# Mutating a minibinder against a Saccharopolyspora DUF2188 protein

The target was a small DUF2188 domain-containing protein from Saccharopolyspora. Its binding site spanned strands, loops and part of a helix, mixing aromatic and aliphatic side chains with acidic and basic ones.

Target sequence: MAERHVVRDHAEGTWKVVDASTGKTESRTRTQAGAIAEAADKARRTGGGDVVIHGFDGEVNEKRTVAPAT

Starting minibinder, 94 residues: MSREEVFKKIAELLKKGEEEKVKAVILKEAKENGYDLNLFGDIVWRLYKEGRKDEARTLIKIVREIREELYGGSDDEEAFWAKKSIDHLMKKLQ

Predicted complex (target, then binder):
């Protein structure tokens, strides 16, 4: 089951989508909503999974379970 | 203005206790360049990390007030997440 994190990169001033299993950044966006949308889209395309949404302080604000695309 | 220039201007005003001038700077930036809540969230967190916690608390309160003025009746996705992120940060700082 896939897990992706949406985190703030303060140094670059971006939100990024990080794959939990590899630690690799999959994308960067200007807005948090944009990163959440991209993380959800990637989860749908890859069989579903969780999107863990972090705030500015790095703490988890919300977790979403995304169903796979039909 | 650059992200660093905005930070320096806001941080100096906060140091002087000029809360109304801080609000005016944020509103002017929003009018001229579009409101960028991410920038101000970064500034709040930066102040907190630097040990300027009272200034961070003051700034997050101002940012929340402006967010409510600008997004108070909006349900779009960006407004929703902006409100949630600021509310969470405000709780941490209190």
């Amino acid at each position: 089951m896939a897990e992706r994190h949406v985190v703030r990169d303060h140094a670059e001033g971006t939100w990024k989508v990080v794959d939990a299993s590899t630690g690799k950044t999959e994308s960067r966006t200007r807005t948090q909503a944009g990163a959440i949308a991209e993380a959800a889209d990637k989860a749908r395309r890859t069989g579903g999974g969780d999107v863990v949404i972090h705030g500015f302080d790095g703490e988890v604000n919300e977790k979403r379970t995304v169903a796979p695309a039909t | 203005m650059s992200r660093e220039e905005v930070f320096k201007k806001i941080a100096e005003l906060l140091k002087k206790g000029e809360e109304e001038k801080v609000k005016a700077v944020i509103l002017k930036e929003a009018k001229e360049n579009g409101y960028d809540l991410n920038l101000f969230g970064d500034i709040v967190w930066r102040l907190y990390k630097e040990g300027r916690k009272d200034e961070a608390r003051t700034l997050i309160k101002i940012v929340r007030e402006i967010r409510e003025e600008l997004y108070g009746g909006s349900d779009d996705e960006e407004a929703f997440w902006a409100k949630k992120s600021i509310d969470h940060l405000m709780k941490k700082l209190q």

All structures and effects here were computed rather than measured, with each outcome resting on how a structure prediction model rated the interface.

The starting binder met the target mainly through two helices. Helix 3 faced the target's Arg8, His10 and Trp15, while helix 5 ran from the target's Thr31 and Ala33 to its loop carrying Phe56, Asp57 and Glu59.

## Binder helices 3 and 5

The first design put proline in place of the binder's Leu89 and ranked far worse than the start. Leu89, in helix 5, had rested against the target's Phe56, and with proline the model could not place the binder reliably. Proline lacks the backbone NH that a helix uses for hydrogen bonding, so it may have distorted the helix as well as removing a hydrophobic contact.

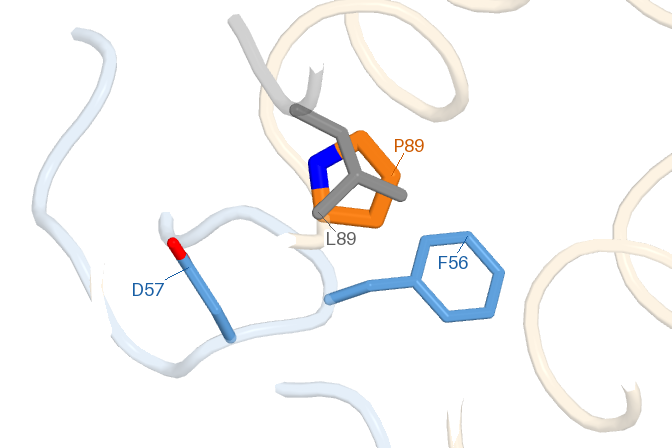
Proline in place of Leu89 near the target's Phe56 and Asp57, with the old side chain gray, the new one orange and target residues blue. Each close-up shows one of several predicted models, with close polar atoms joined by dashes; the description keeps to bonds found in a majority of the models.

Valine in place of Gly41, together with glutamine in place of Trp45, was computed to be unfavorable. Both sat in binder helix 3. Valine packed against the target's Phe56, which glycine had only grazed, and glutamine reached that ring too while keeping tryptophan's contacts with the target's His10 and Asp57. Crowding at position 41 or the loss of the broad indole ring could have outweighed the added contacts, but the pair did not separate these possibilities.

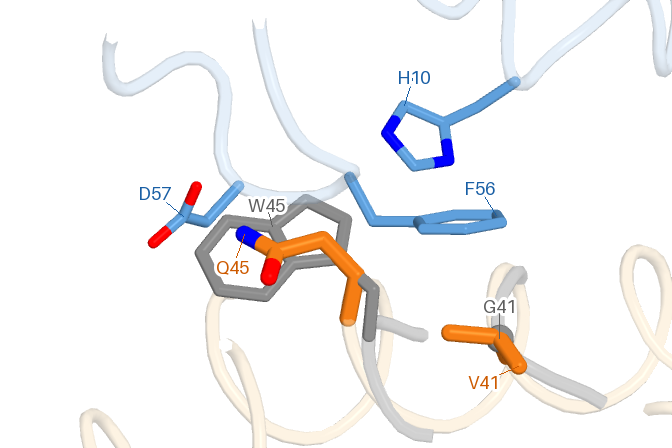
Valine in place of Gly41 and glutamine in place of Trp45, with the target's His10, Phe56 and Asp57.

With serine in place of Trp45 as its only mutation, the binder ranked far lower than the start. No dependable binding arrangement emerged. Tryptophan had spanned the target's His10 and Asp57, and serine was probably much too small to cover that surface.

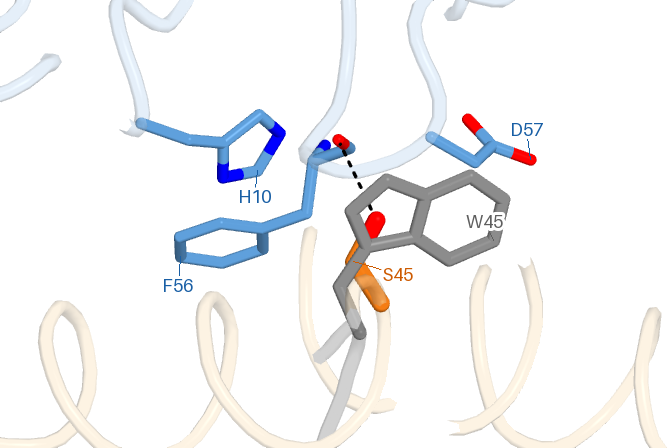
Serine in place of Trp45, beside the target's His10, Phe56 and Asp57.

Aspartate in place of Glu78, in binder helix 5, left the ranking about the same. The shorter acid stayed against the target's Thr31 and added a hydrogen bond to it, while the binder's Ile86 came into contact with the target's Phe56. Neither gain brought a clear benefit, and the starting design remained the running best.

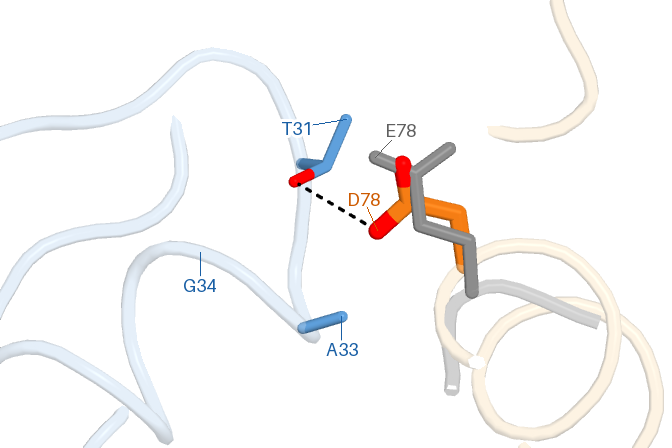
Aspartate in place of Glu78, with the target's Thr31, Ala33 and Gly34.

## Around the target's Phe56 and Trp15

A design with methionine in place of Glu50 and alanine in place of Ser85 ranked better than the start. Binder position 50, in helix 3, had no lasting contact with the target either way. In helix 5, alanine gave up serine's hydrogen bond to the target's Gln32 but stayed against Phe56. A methyl group may have suited that aromatic neighbor better, and alanine favors helices, though neither mutation was tested alone. Both were carried forward in the new running best.

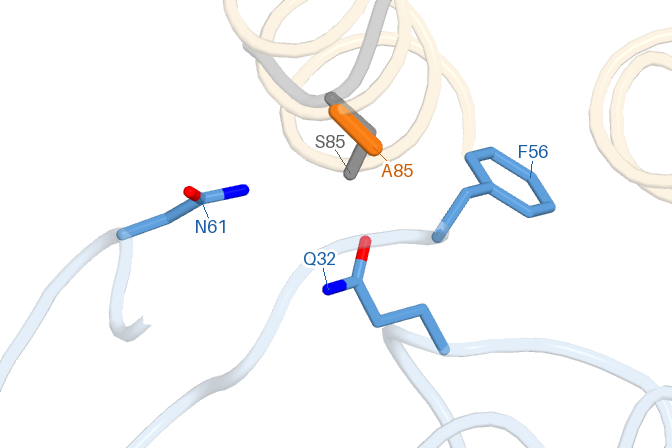
Alanine in place of Ser85, among the target's Gln32, Phe56 and Asn61.

Adding phenylalanine in place of Ala82 was predicted to boost binding greatly. The alanine, in binder helix 5, had made no consistent target contact, whereas the new ring lay against the target's Phe56. Elsewhere, the binder's Ile86 joined in on Phe56, its Leu89 reached the target's Asp57, and its Asp36 formed a salt bridge with the target's Arg30. The ring likely filled out a hydrophobic cradle around Phe56. This design became the running best.

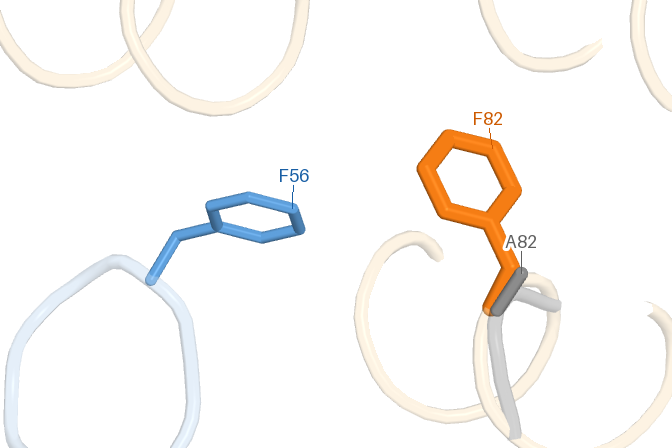
Phenylalanine in place of Ala82, next to the target's Phe56.

On that background, glycine in place of Asn38 ranked lower. From binder helix 3, the asparagine had hydrogen bonded to the target's Trp15 and leaned on its Arg8 and Phe56. Glycine offered only a backbone hydrogen bond to Arg8, and the binder's Trp45 and Ile86 lost touch with Phe56. The asparagine side chain seemed to help seat the surrounding interface.

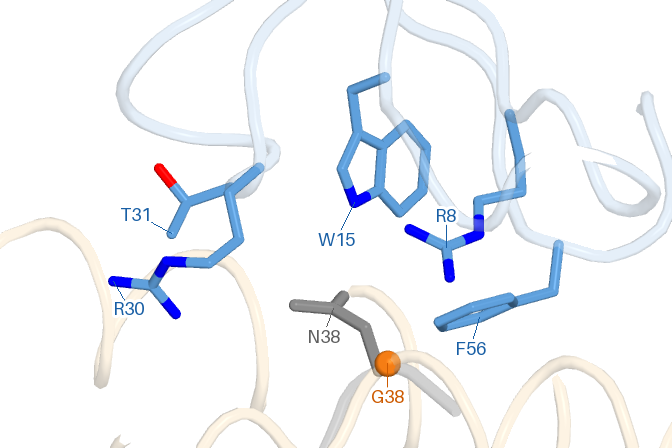
Glycine in place of Asn38, with target residues including Arg8, Trp15 and Phe56.

Leucine in place of Gly41 ranked worse than the running best. It made real contact with the target's Phe56, which glycine had hardly reached, but the binder's Phe82 and Ile86 both came off that ring. The likely reading was competition for space: having no side chain here in helix 3 left room for helix 5 to close around Phe56.

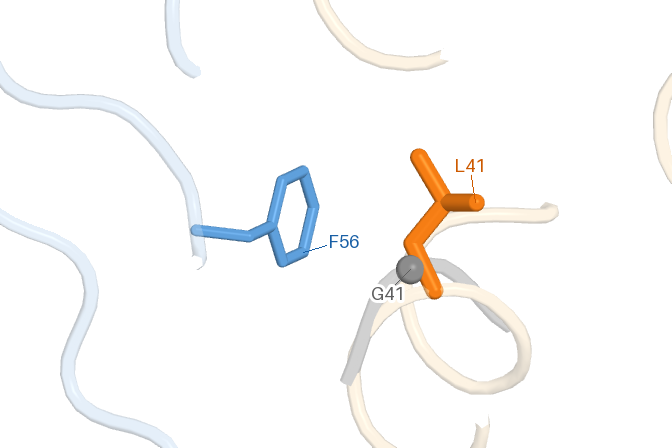
Leucine in place of Gly41, beside the target's Phe56.

## The acidic loop and neighboring strands

Aspartate in place of His88, combined with glutamate in place of Lys92, was computed to be strongly unfavorable. In binder helix 5, His88 had lain against the target's Asn61, and Lys92 had formed salt bridges with the target's Asp57 and Glu59. The mutant gave no trustworthy pose to inspect. Repulsion between the new carboxylates and the acidic loop was a plausible cause, with each mutation's share unknown.

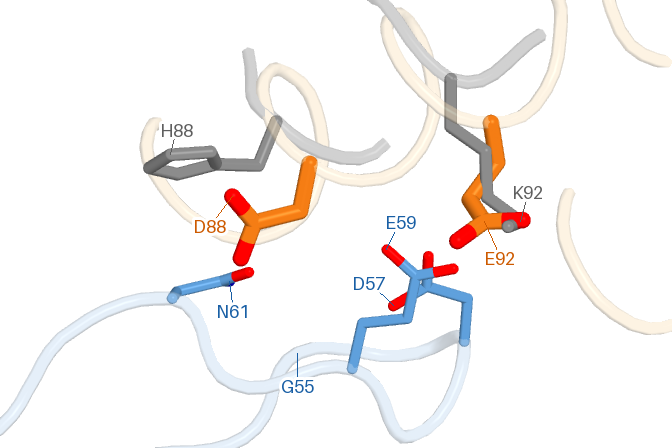
Aspartate in place of His88 and glutamate in place of Lys92, overlaid on the earlier design's pose near the target's Asp57, Glu59 and Asn61.

The design with methionine in place of Asn38 ranked far worse. Methionine touched the target's Trp15 but reproduced neither the hydrogen bond to it nor the packing against Arg8 and Phe56. The salt bridge from the binder's Glu78 to the target's Arg30 also disappeared. Taken with the glycine result, this suggested that position 38 needed a compact polar side chain.

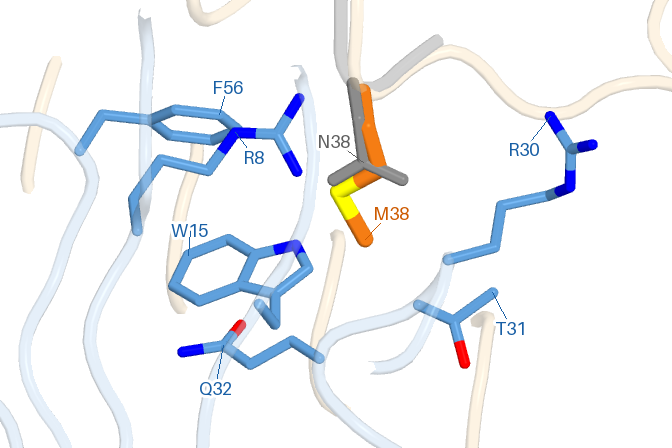
Methionine in place of Asn38, with target residues including Arg8, Trp15, Arg30 and Phe56.

Phenylalanine in place of Trp45 plus lysine in place of His88 was predicted to diminish binding sharply. Locally, little looked amiss: phenylalanine kept tryptophan's partners, and lysine traded the target's Asn61 for salt bridges with its Asp57 and Glu59. Farther away, however, the binder's Asn38 lost its hydrogen bond to the target's Trp15, and the binder's Asp36 and Glu78 lost their salt bridges to the target's Arg30. Either mutation, or both, may have shifted the binder at the expense of that side of the interface.

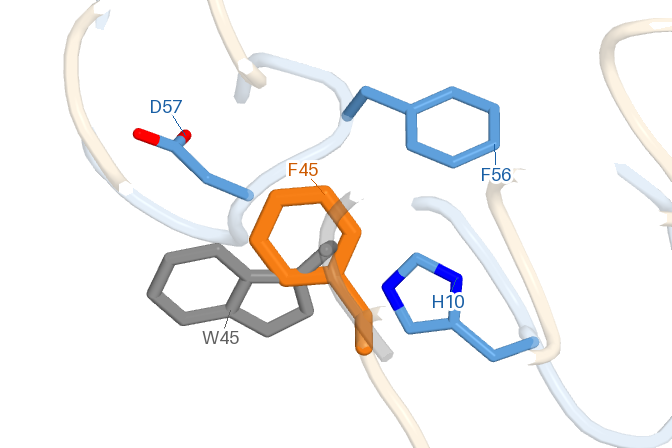
Phenylalanine in place of Trp45, with the target's His10, Phe56 and Asp57.

Glutamate in place of the binder's Ala85 ranked lower than the running best. Where alanine had simply touched the target's Phe56, glutamate hydrogen bonded to the target's Gln32, Asn61 and Phe56 backbone. Meanwhile, its helix 5 neighbors Ile86, His88 and Leu89 lost packing against the target's Phe56, Asn61 and Asp57, respectively. Fitting a larger, charged group into this spot probably cost more than the hydrogen bonds returned.

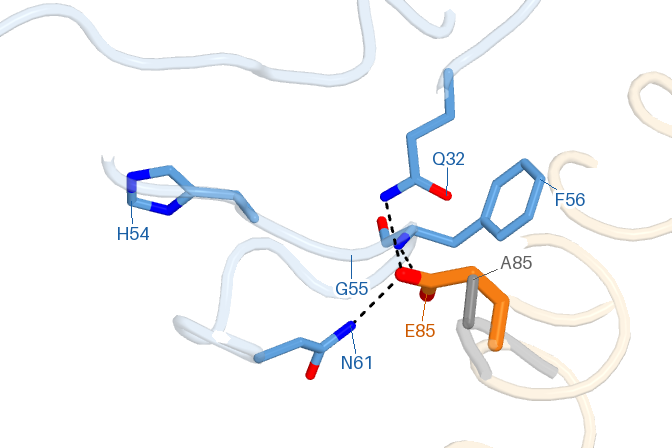
Glutamate in place of Ala85, with target residues including Gln32, Gly55, Phe56 and Asn61.

## Outlying helices and the central patch

Lysine in place of Glu20 and arginine in place of Lys53 together made no appreciable difference to the ranking. These positions, in binder helices 2 and 4, had no persistent target contact before or after, which fit the neutral result. The mutations were not kept.

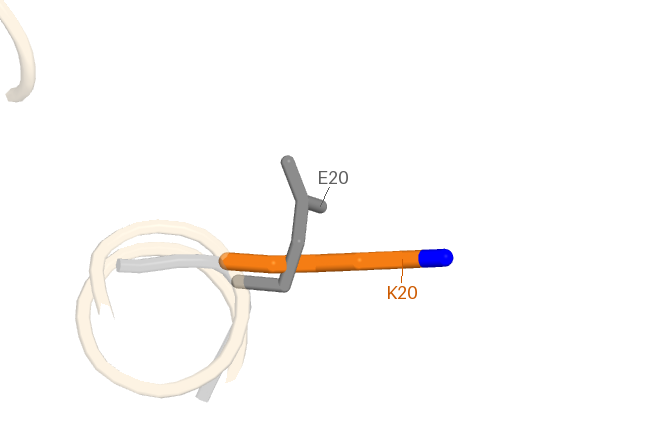
Lysine in place of Glu20, with no target residue near enough to draw.

Pairing glutamine in place of Gly41 with valine in place of Ile86 gave a design that ranked far lower. Glutamine pressed against the target's Phe56, while the shorter valine and the binder's Phe82 no longer reached it. This resembled the displacement seen with leucine at position 41. Trimming Ile86 may have added to the damage, but that was not tested separately.

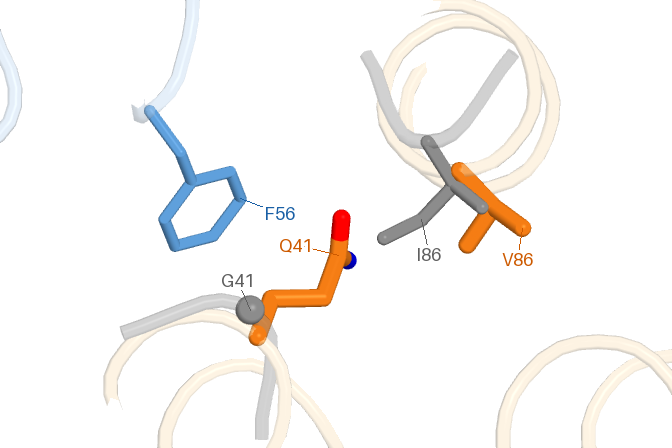
Glutamine in place of Gly41 and valine in place of Ile86, around the target's Phe56.

## The edge near the target's Arg30

Serine in place of the binder's Glu78 was computed to be roughly neutral. Glutamate had formed a salt bridge with the target's Arg30 and rested on its Thr31, whereas serine only brushed Thr31 and Ala33. That salt bridge apparently contributed little, perhaps because the binder's Asp36 also paired with Arg30.

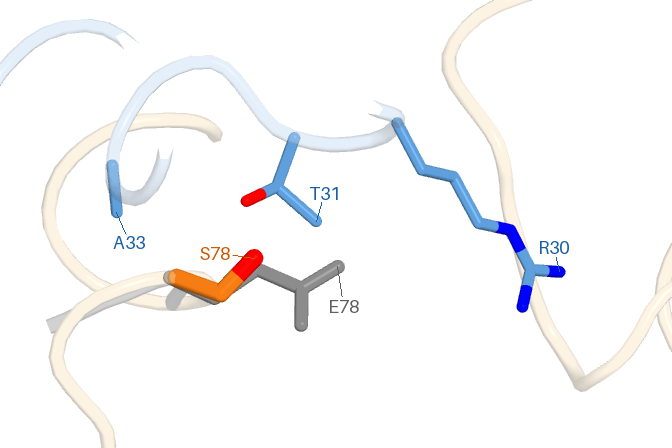
Serine in place of Glu78, near the target's Arg30, Thr31 and Ala33.

With arginine in place of Glu77 and aspartate in place of Glu78, the binder ranked far worse. Position 77 only skimmed the target's Ala33 in either form, and Asp78 kept the salt bridge to the target's Arg30 while leaving Thr31. Elsewhere, the binder's Asp36, Trp45 and Trp81 lost contact with the target's Arg30, Phe56 and Glu62, respectively. Since Asp78 had been neutral in the starting design, a new positive charge near Arg30 was the likelier cause, although the backgrounds differed and Arg77 was never tested alone.

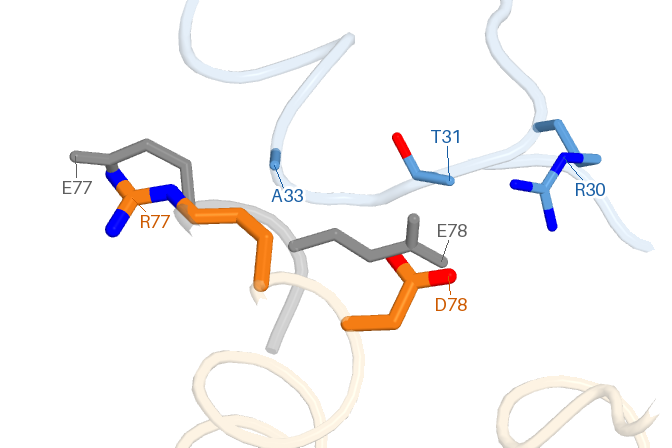
Arginine in place of Glu77 and aspartate in place of Glu78, with the target's Arg30, Thr31 and Ala33.

## The whole interface

The best design overall carried methionine in place of Glu50, phenylalanine in place of Ala82 and alanine in place of Ser85. It ranked far better than the start, and its interface was predicted with confidence.

Final sequence: MSREEVFKKIAELLKKGEEEKVKAVILKEAKENGYDLNLFGDIVWRLYKMGRKDEARTLIKIVREIREELYGGSDDEEAFWFKKAIDHLMKKLQ

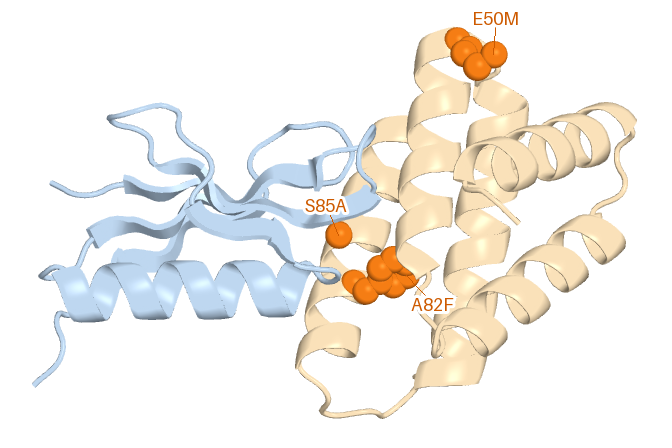
The final complex, with the target pale blue, the binder pale orange and the side chains that differ from the start as orange spheres.

The predictions favored a close hydrophobic fit around the target's Phe56: an aromatic ring at binder position 82, a small side chain at 85, aliphatic ones at 86 and 89, and glycine at 41 to leave room. Beside that patch, they favored the binder's broad Trp45 against the target's His10 and Asp57, its compact Asn38 hydrogen bonded to the target's Trp15, and its His88 and positively charged Lys92 facing the target's Asn61 and acidic loop.

Other modelled contacts were never probed by mutation. The binder's Trp81 lay among the target's Ala33, Ile36, Ile53, Glu62 and Arg64, while the binder's Asp42 and Lys84 formed salt bridges with the target's Arg8 and Glu62, respectively.

Binder position 78 tolerated single mutations. The predictions disfavored proline at 89, serine at 45, glycine or methionine at 38, glutamate at 85 and added bulk at 41, along with the combinations that put acids at 88 and 92, phenylalanine at 45 with lysine at 88, or arginine at 77 with aspartate at 78. New contacts were not predicted to help when they displaced the existing packing around the target's Phe56.